# Substitutions in a minibinder against a RelE/ParE family toxin

The target was a type II toxin-antitoxin system toxin of the RelE/ParE family, from an unclassified Reichenbachiella, possibly one domain of the protein. Its site comprised strand residues including F72, E74, L83 and W86, helical L10, the loop around P59 and the C-terminal tail.

Target sequence: MALQVNWSPLAQDKRKSILAFWIENNGDHSYSLKFNSLFKEATTQLSKFPYIGRPSDIPGVRIKIVRDYLLFYEDTKFTIEILTIWDSRQDPTNLKIDS

Starting binder, a helical design of 94 residues: MIEKVKEARKFLKELAEKAEKDPSKENIEKHINALEEIMKKFLSKEDYEKYSKVLKKIRKALKKNPNESHIFLLVMLPVLERKAREEEKEIKKQ

The two are predicted to dock like this:
Amino acid sequence: MALQVNWSPLAQDKRKSILAFWIENNGDHSYSLKFNSLFKEATTQLSKFPYIGRPSDIPGVRIKIVRDYLLFYEDTKFTIEILTIWDSRQDPTNLKIDS
Amino acid sequence: MIEKVKEARKFLKELAEKAEKDPSKENIEKHINALEEIMKKFLSKEDYEKYSKVLKKIRKALKKNPNESHIFLLVMLPVLERKAREEEKEIKKQ
């Protein structure tokens, strides 16, 4: 009973920016392809197990950690909505995930 | 009423793009104010009260933790766009 995964426009833009950053920073596609696969693996896991992410302060919104990125998502009756992606290194003390 | 919901969807998408590109404290506050105004126009009273509590937390955090306020703003925008999209679908079914 896997839920359908939908990416918000914001989340799609963030994913593209992250992938573009790794291409530009590394000069090849190796890390970009790796992170694309990791995001796919994470969202596939959420589609099967929607409650494995940590709760956030926003009602119904959970967080799935993917390396140094936080996937903010919401589960509905039929879907997993990927809301945005955040680079945890920008503000680790304010969005502490292990607390 | 469907036109109000369609306008809210468009506004929320545009606001999300602006908010992502402009993370300054001053602009975060402007975006929060804009979000609160559009929430008044399309949310039920119950939903408005629920999400207004989150906006209060975001405003309190803005002085000390503007990055925290920014990320929560960016998360709320697609949540509210989805609610508007679902409302539009419900109206069309009637």

All structures and binding changes here were computed, and none was measured. Each variant was built on and compared with the incumbent, the best design so far.

## Helices 1 and 4

The opening variant made E to T at position 20 and E to G at position 68. Binder E20 had touched target L10 and paired with K14, close to D13; binder E68 had touched target N94, close to D57. My read was a probable gain in affinity, and both were carried forward. Binder T20 kept L10, G68 grazed target D91, and binder K57, I58 and F72 reached target I97. Removing carboxylates near target aspartates may have eased repulsion.

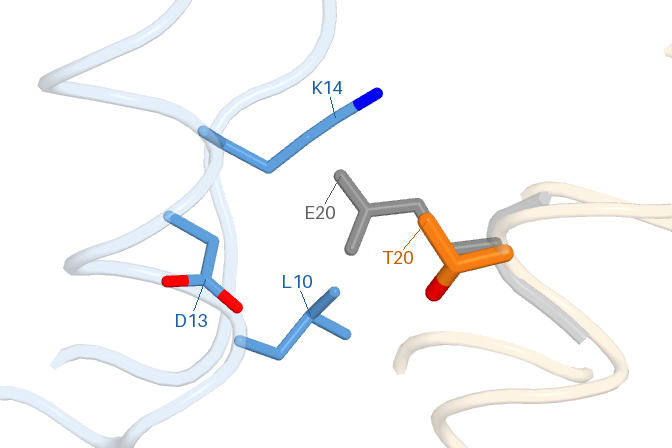
E to T at position 20 beside target L10, D13 and K14, with the old side chain gray, the new orange and target residues blue. Each close-up shows one of several predicted models, with close polar atoms joined by dashes; the description keeps to bonds found in a majority of the models.

Next came N to A at position 67, H to Y at position 70 and K to R at position 83, all in helix 4. Only N67 had a steady partner, target D91. Introducing these was predicted to lower binding sharply. No reliable pose emerged, leaving the cause unknown.

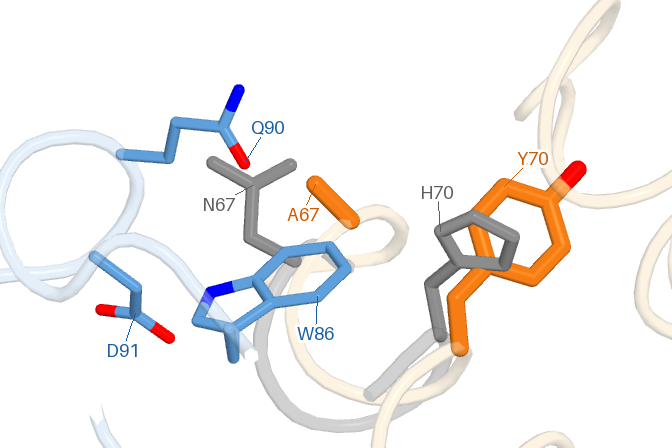
N to A at position 67 and H to Y at position 70, overlaid on the earlier pose near target W86, Q90 and D91.

Another variant combined N to A at position 67 and K to R at position 83 with P to L at position 78, where proline had touched target L10 and L83. With these made, binding was likely to be far better, and this became the incumbent. Binder A67 met target W86 and D91, and L78 kept L83. Binder R83 paired with target E74 and hydrogen-bonded to the P59 backbone, while binder K57 paired with target D57. The new polar links and a helix freed of proline could both have helped.

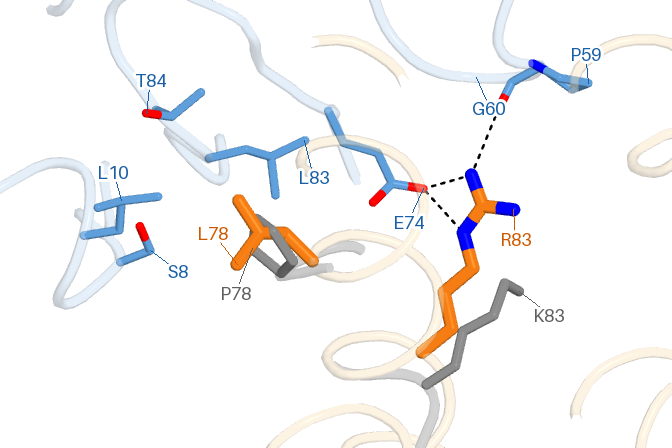
P to L at position 78 and K to R at position 83 near target L10, P59, E74 and L83.

Then came I to V at position 71, V to T at position 75 and I to L at position 91. Binder I71 had rested on target F72 and W86, V75 on target I58, V61 and F72, and I91 on nothing steadily. Together they yielded a much looser predicted binder. V71 retained only target W86, and T75 only target I58. Smaller or more polar side chains probably suited this hydrophobic patch poorly.

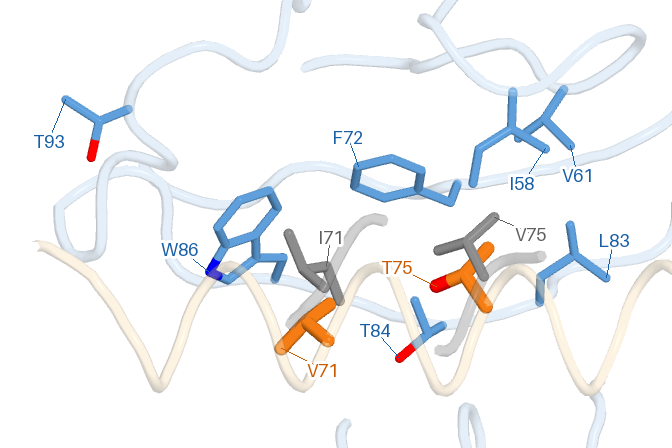
I to V at position 71 and V to T at position 75 near target I58, V61, F72 and W86.

## Helix 3 and the target loops

K to W at position 57 replaced a helix 3 lysine that paired with target D57 and lay against I97. It seemed strongly unfavorable to modelled binding. Tryptophan found no steady partner, presumably because a bulky neutral ring could not substitute for a flexible cation.

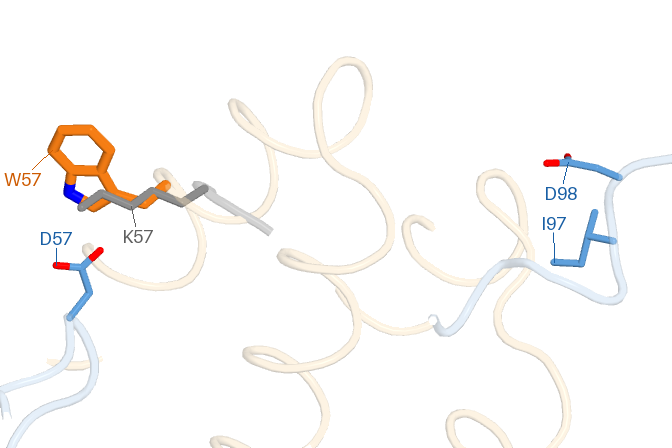
K to W at position 57 near target D57, I97 and D98.

K to P at position 57 was tried with V to I at position 79, whose valine touched target V61 and L83. The predicted direction was steeply downward. I79 kept those partners and P57 touched target I97, but the D57 salt bridge vanished, as did binder R83's backbone hydrogen bond. Proline may also have distorted helix 3.

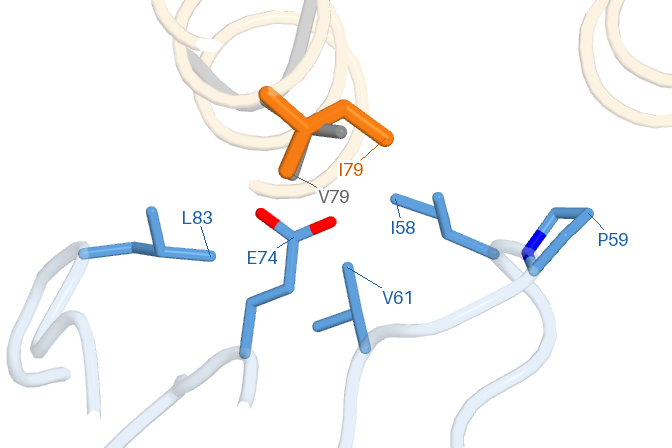
V to I at position 79 near target V61 and L83.

K to T at position 57 put a short polar residue in place of the same lysine. I read this as a probable loss in affinity. Threonine only brushed target D57, suggesting that reach and charge mattered.

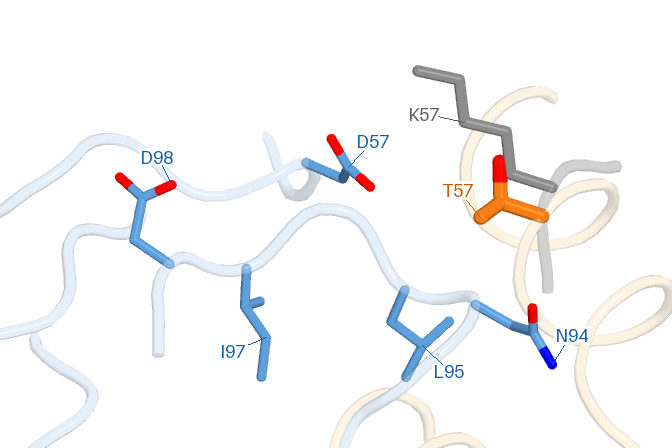
K to T at position 57 near target D57 and I97.

The next variant made V to W at position 54, I to F at position 58 and L to F at position 78. These binder residues had touched target I58, I97 and L83, respectively. Introducing them was expected to lower binding greatly. The complex could not be modelled with confidence; crowding by the aromatic rings was one possible cause.

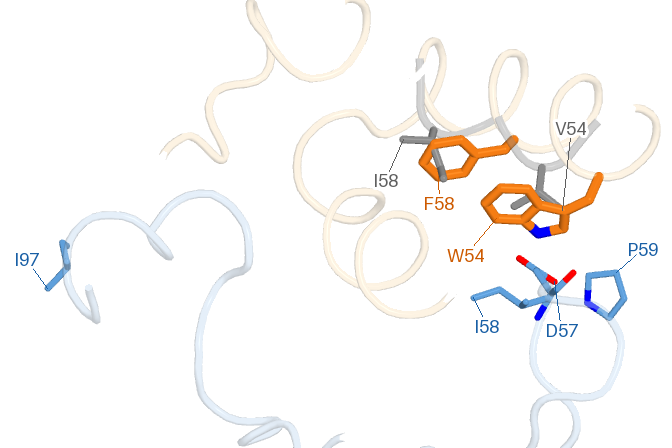
V to W at position 54 and I to F at position 58 near target I58, P59 and I97.

## Helix 4 and the edges of the site

R to K at position 82 replaced an arginine that paired with target E74 and lay against E81. With lysine, binding was likely to be poorer. Both contacts survived, but binder L74 lost target L10, V79 lost target L83, and R83 lost its backbone hydrogen bond. Arginine may have positioned the helix better.

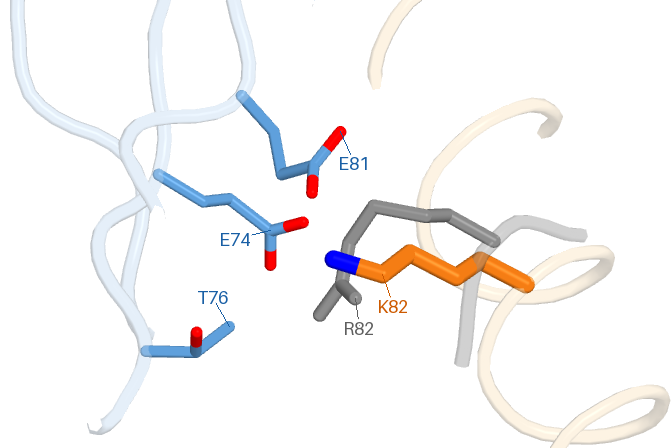
R to K at position 82 near target E74, T76 and E81.

K to Q at position 57 came with A to L at positions 61 and 67. The lysine had engaged target D57 and I97, A61 target I97, and A67 target W86 and D91. The combination yielded a looser predicted binder. Q57 only skimmed D57, L61 had no steady partner, and L67 shifted to target Q90. The missing charge may again have contributed.

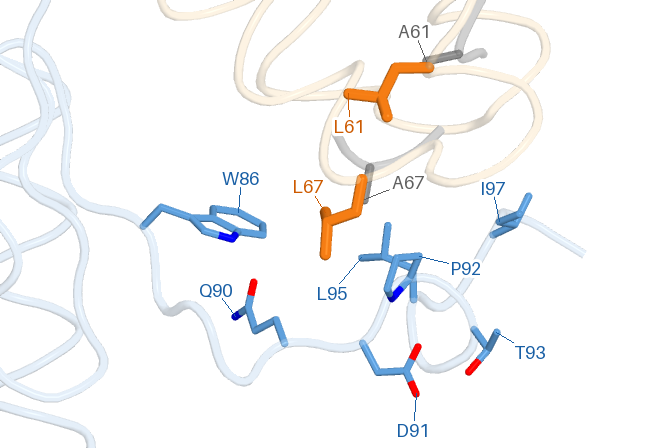
A to L at positions 61 and 67 near target W86, Q90, D91 and I97.

F to N at position 72 removed a binder ring lying against target I58, F72 and I97. It seemed inconsequential for predicted binding, and the incumbent stayed. Asparagine made only glancing contacts, and binder K57 lost its salt bridge, while binder V54 gained target P59 and L78 gained L10. The contacts did not readily explain this tolerance, which showed that the salt bridge was not always required.

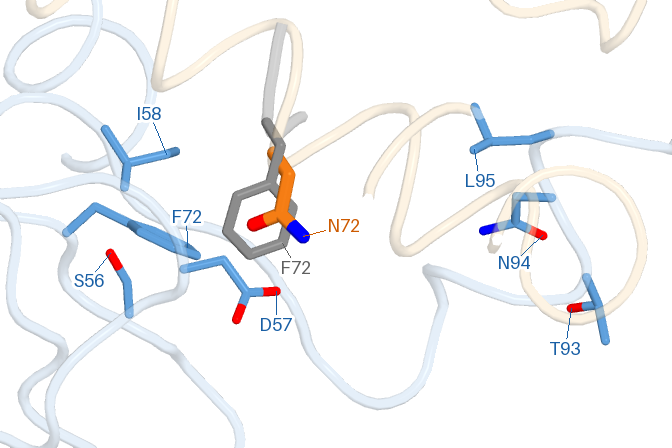
F to N at position 72 near target D57, I58 and F72.

K to R at position 50, A to S at position 67 and L to M at position 74 followed. The old residues had touched target P59, W86 with D91, and L10, respectively. The computed direction was downward. R50 kept P59, but S67 and M74 made only faint contact, and binder R83 lost both polar links, plausibly part of the cost.

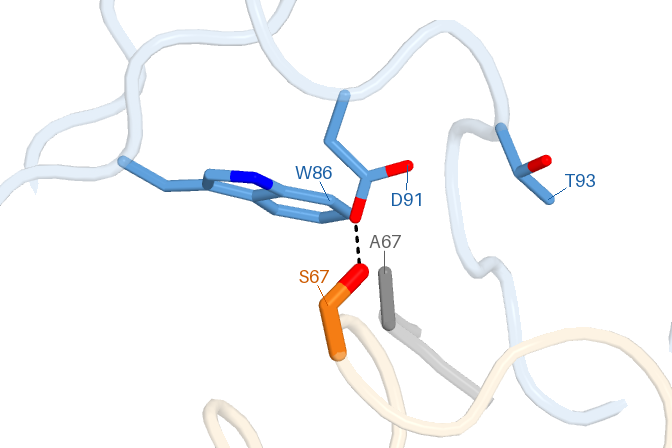
A to S at position 67 near target W86, D91 and T93.

## Around target W86 and P59

H to Y at position 70 was tried alone, at a histidine with no steady partner. My read was a probable affinity gain, and it was carried forward. Tyrosine settled against target W86, binder N65 hydrogen-bonded to target D91, and binder L78 gained target L10. The larger ring probably covered the tryptophan better. Its earlier unfavorable showing, with proline still at 78, apparently depended on context.

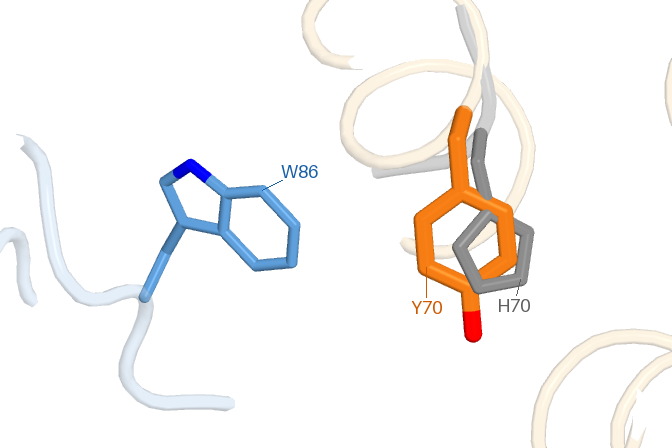
H to Y at position 70 beside target W86.

A to V at position 16, in helix 1 and without steady contact, accompanied K to I at position 50, which had touched target P59. Introducing both was predicted to leave binding about the same, and neither was kept. V16 remained unengaged and I50 grazed P59, suggesting peripheral roles.

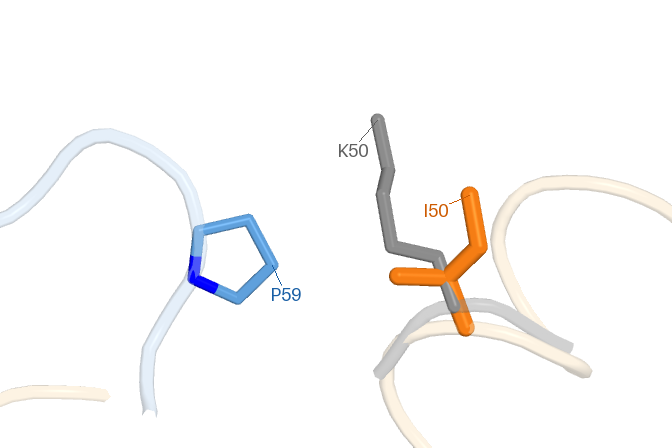
K to I at position 50 beside target P59.

Next were A to S at position 67, V to T at position 75 and R to K at position 83. A67 had lightly touched target W86, Q90 and D91; V75 had contacted target I58, V61 and F72; R83 had linked target P59 and E74. With these made, binding was likely to be far poorer. S67 touched W86, but T75 lost target F72 and K83 had no steady partner. A hydroxyl in the hydrophobic patch and the lost guanidinium could both have hurt.

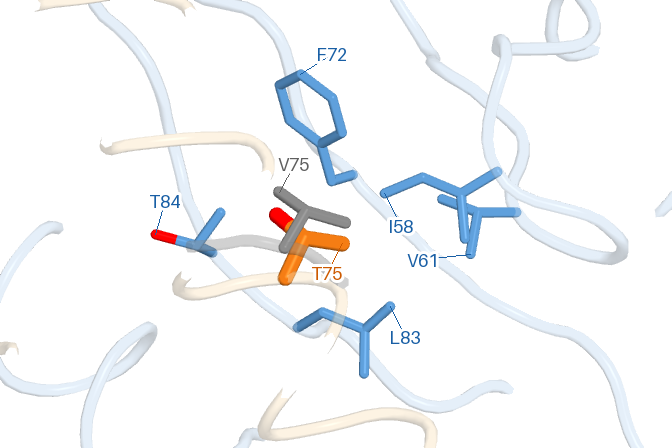
V to T at position 75 near target I58, V61 and F72.

T to I at position 20 and A to L at position 61 joined R to L at position 83. T20 had grazed target L10, A61 had grazed target I97, and R83 had held P59 and E74. The set yielded a looser modelled binder. I20 and L61 made firmer contact, but binder L83 had no steady partner. Added packing apparently did not repay the lost polar links.

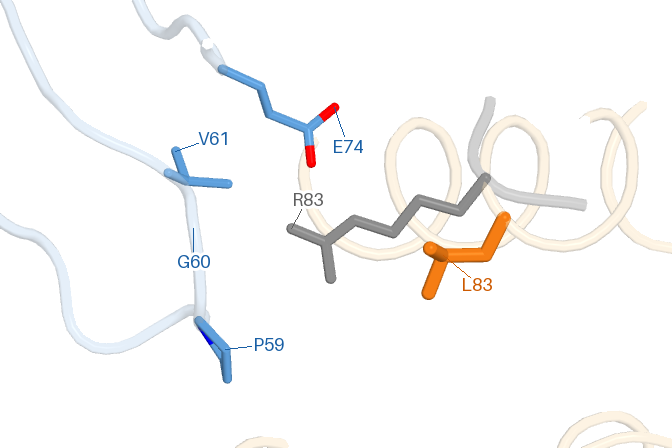
R to L at position 83 near target P59, G60, V61 and E74.

## The whole interface

The best design carried T20, A67, G68, Y70, L78 and R83. It had a confidently modelled interface and was predicted to bind far better than the start.

Final sequence: MIEKVKEARKFLKELAEKATKDPSKENIEKHINALEEIMKKFLSKEDYEKYSKVLKKIRKALKKNPAGSYIFLLVMLLVLERRAREEEKEIKKQ

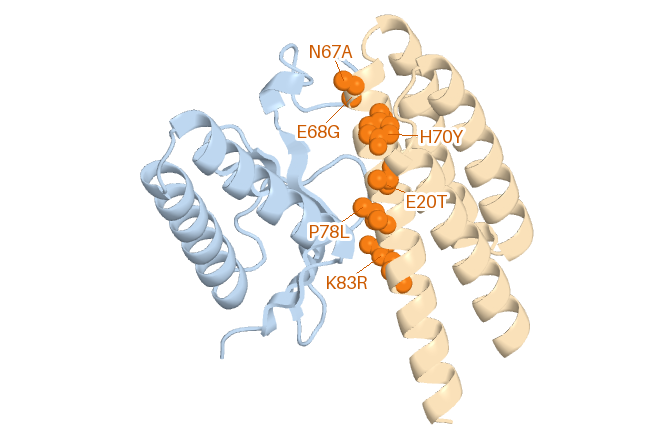
The final complex, with the target pale blue, the binder pale orange and side chains differing from the start as orange spheres.

The predictions favored a hydrophobic helix 4 face, with binder I71, L74, V75, L78 and V79 covering target W86, F72, I58, V61, L83 and L10. They also favored tyrosine at binder position 70 against target W86, with a small alanine at 67. Around that face, they preferred long cations: binder R82 and R83 at target E74, with R83 also reaching the P59 backbone, and binder K57 at target D57. Binder positions 50 and 72 appeared more tolerant.

The predictions disfavored replacing those cations, even with lysine at 82. On evidence from combined substitutions only, they also argued against acids near target D13 and D57, threonine at binder position 75, proline at 57 or 78, and simultaneous aromatic enlargement at 54, 58 and 78.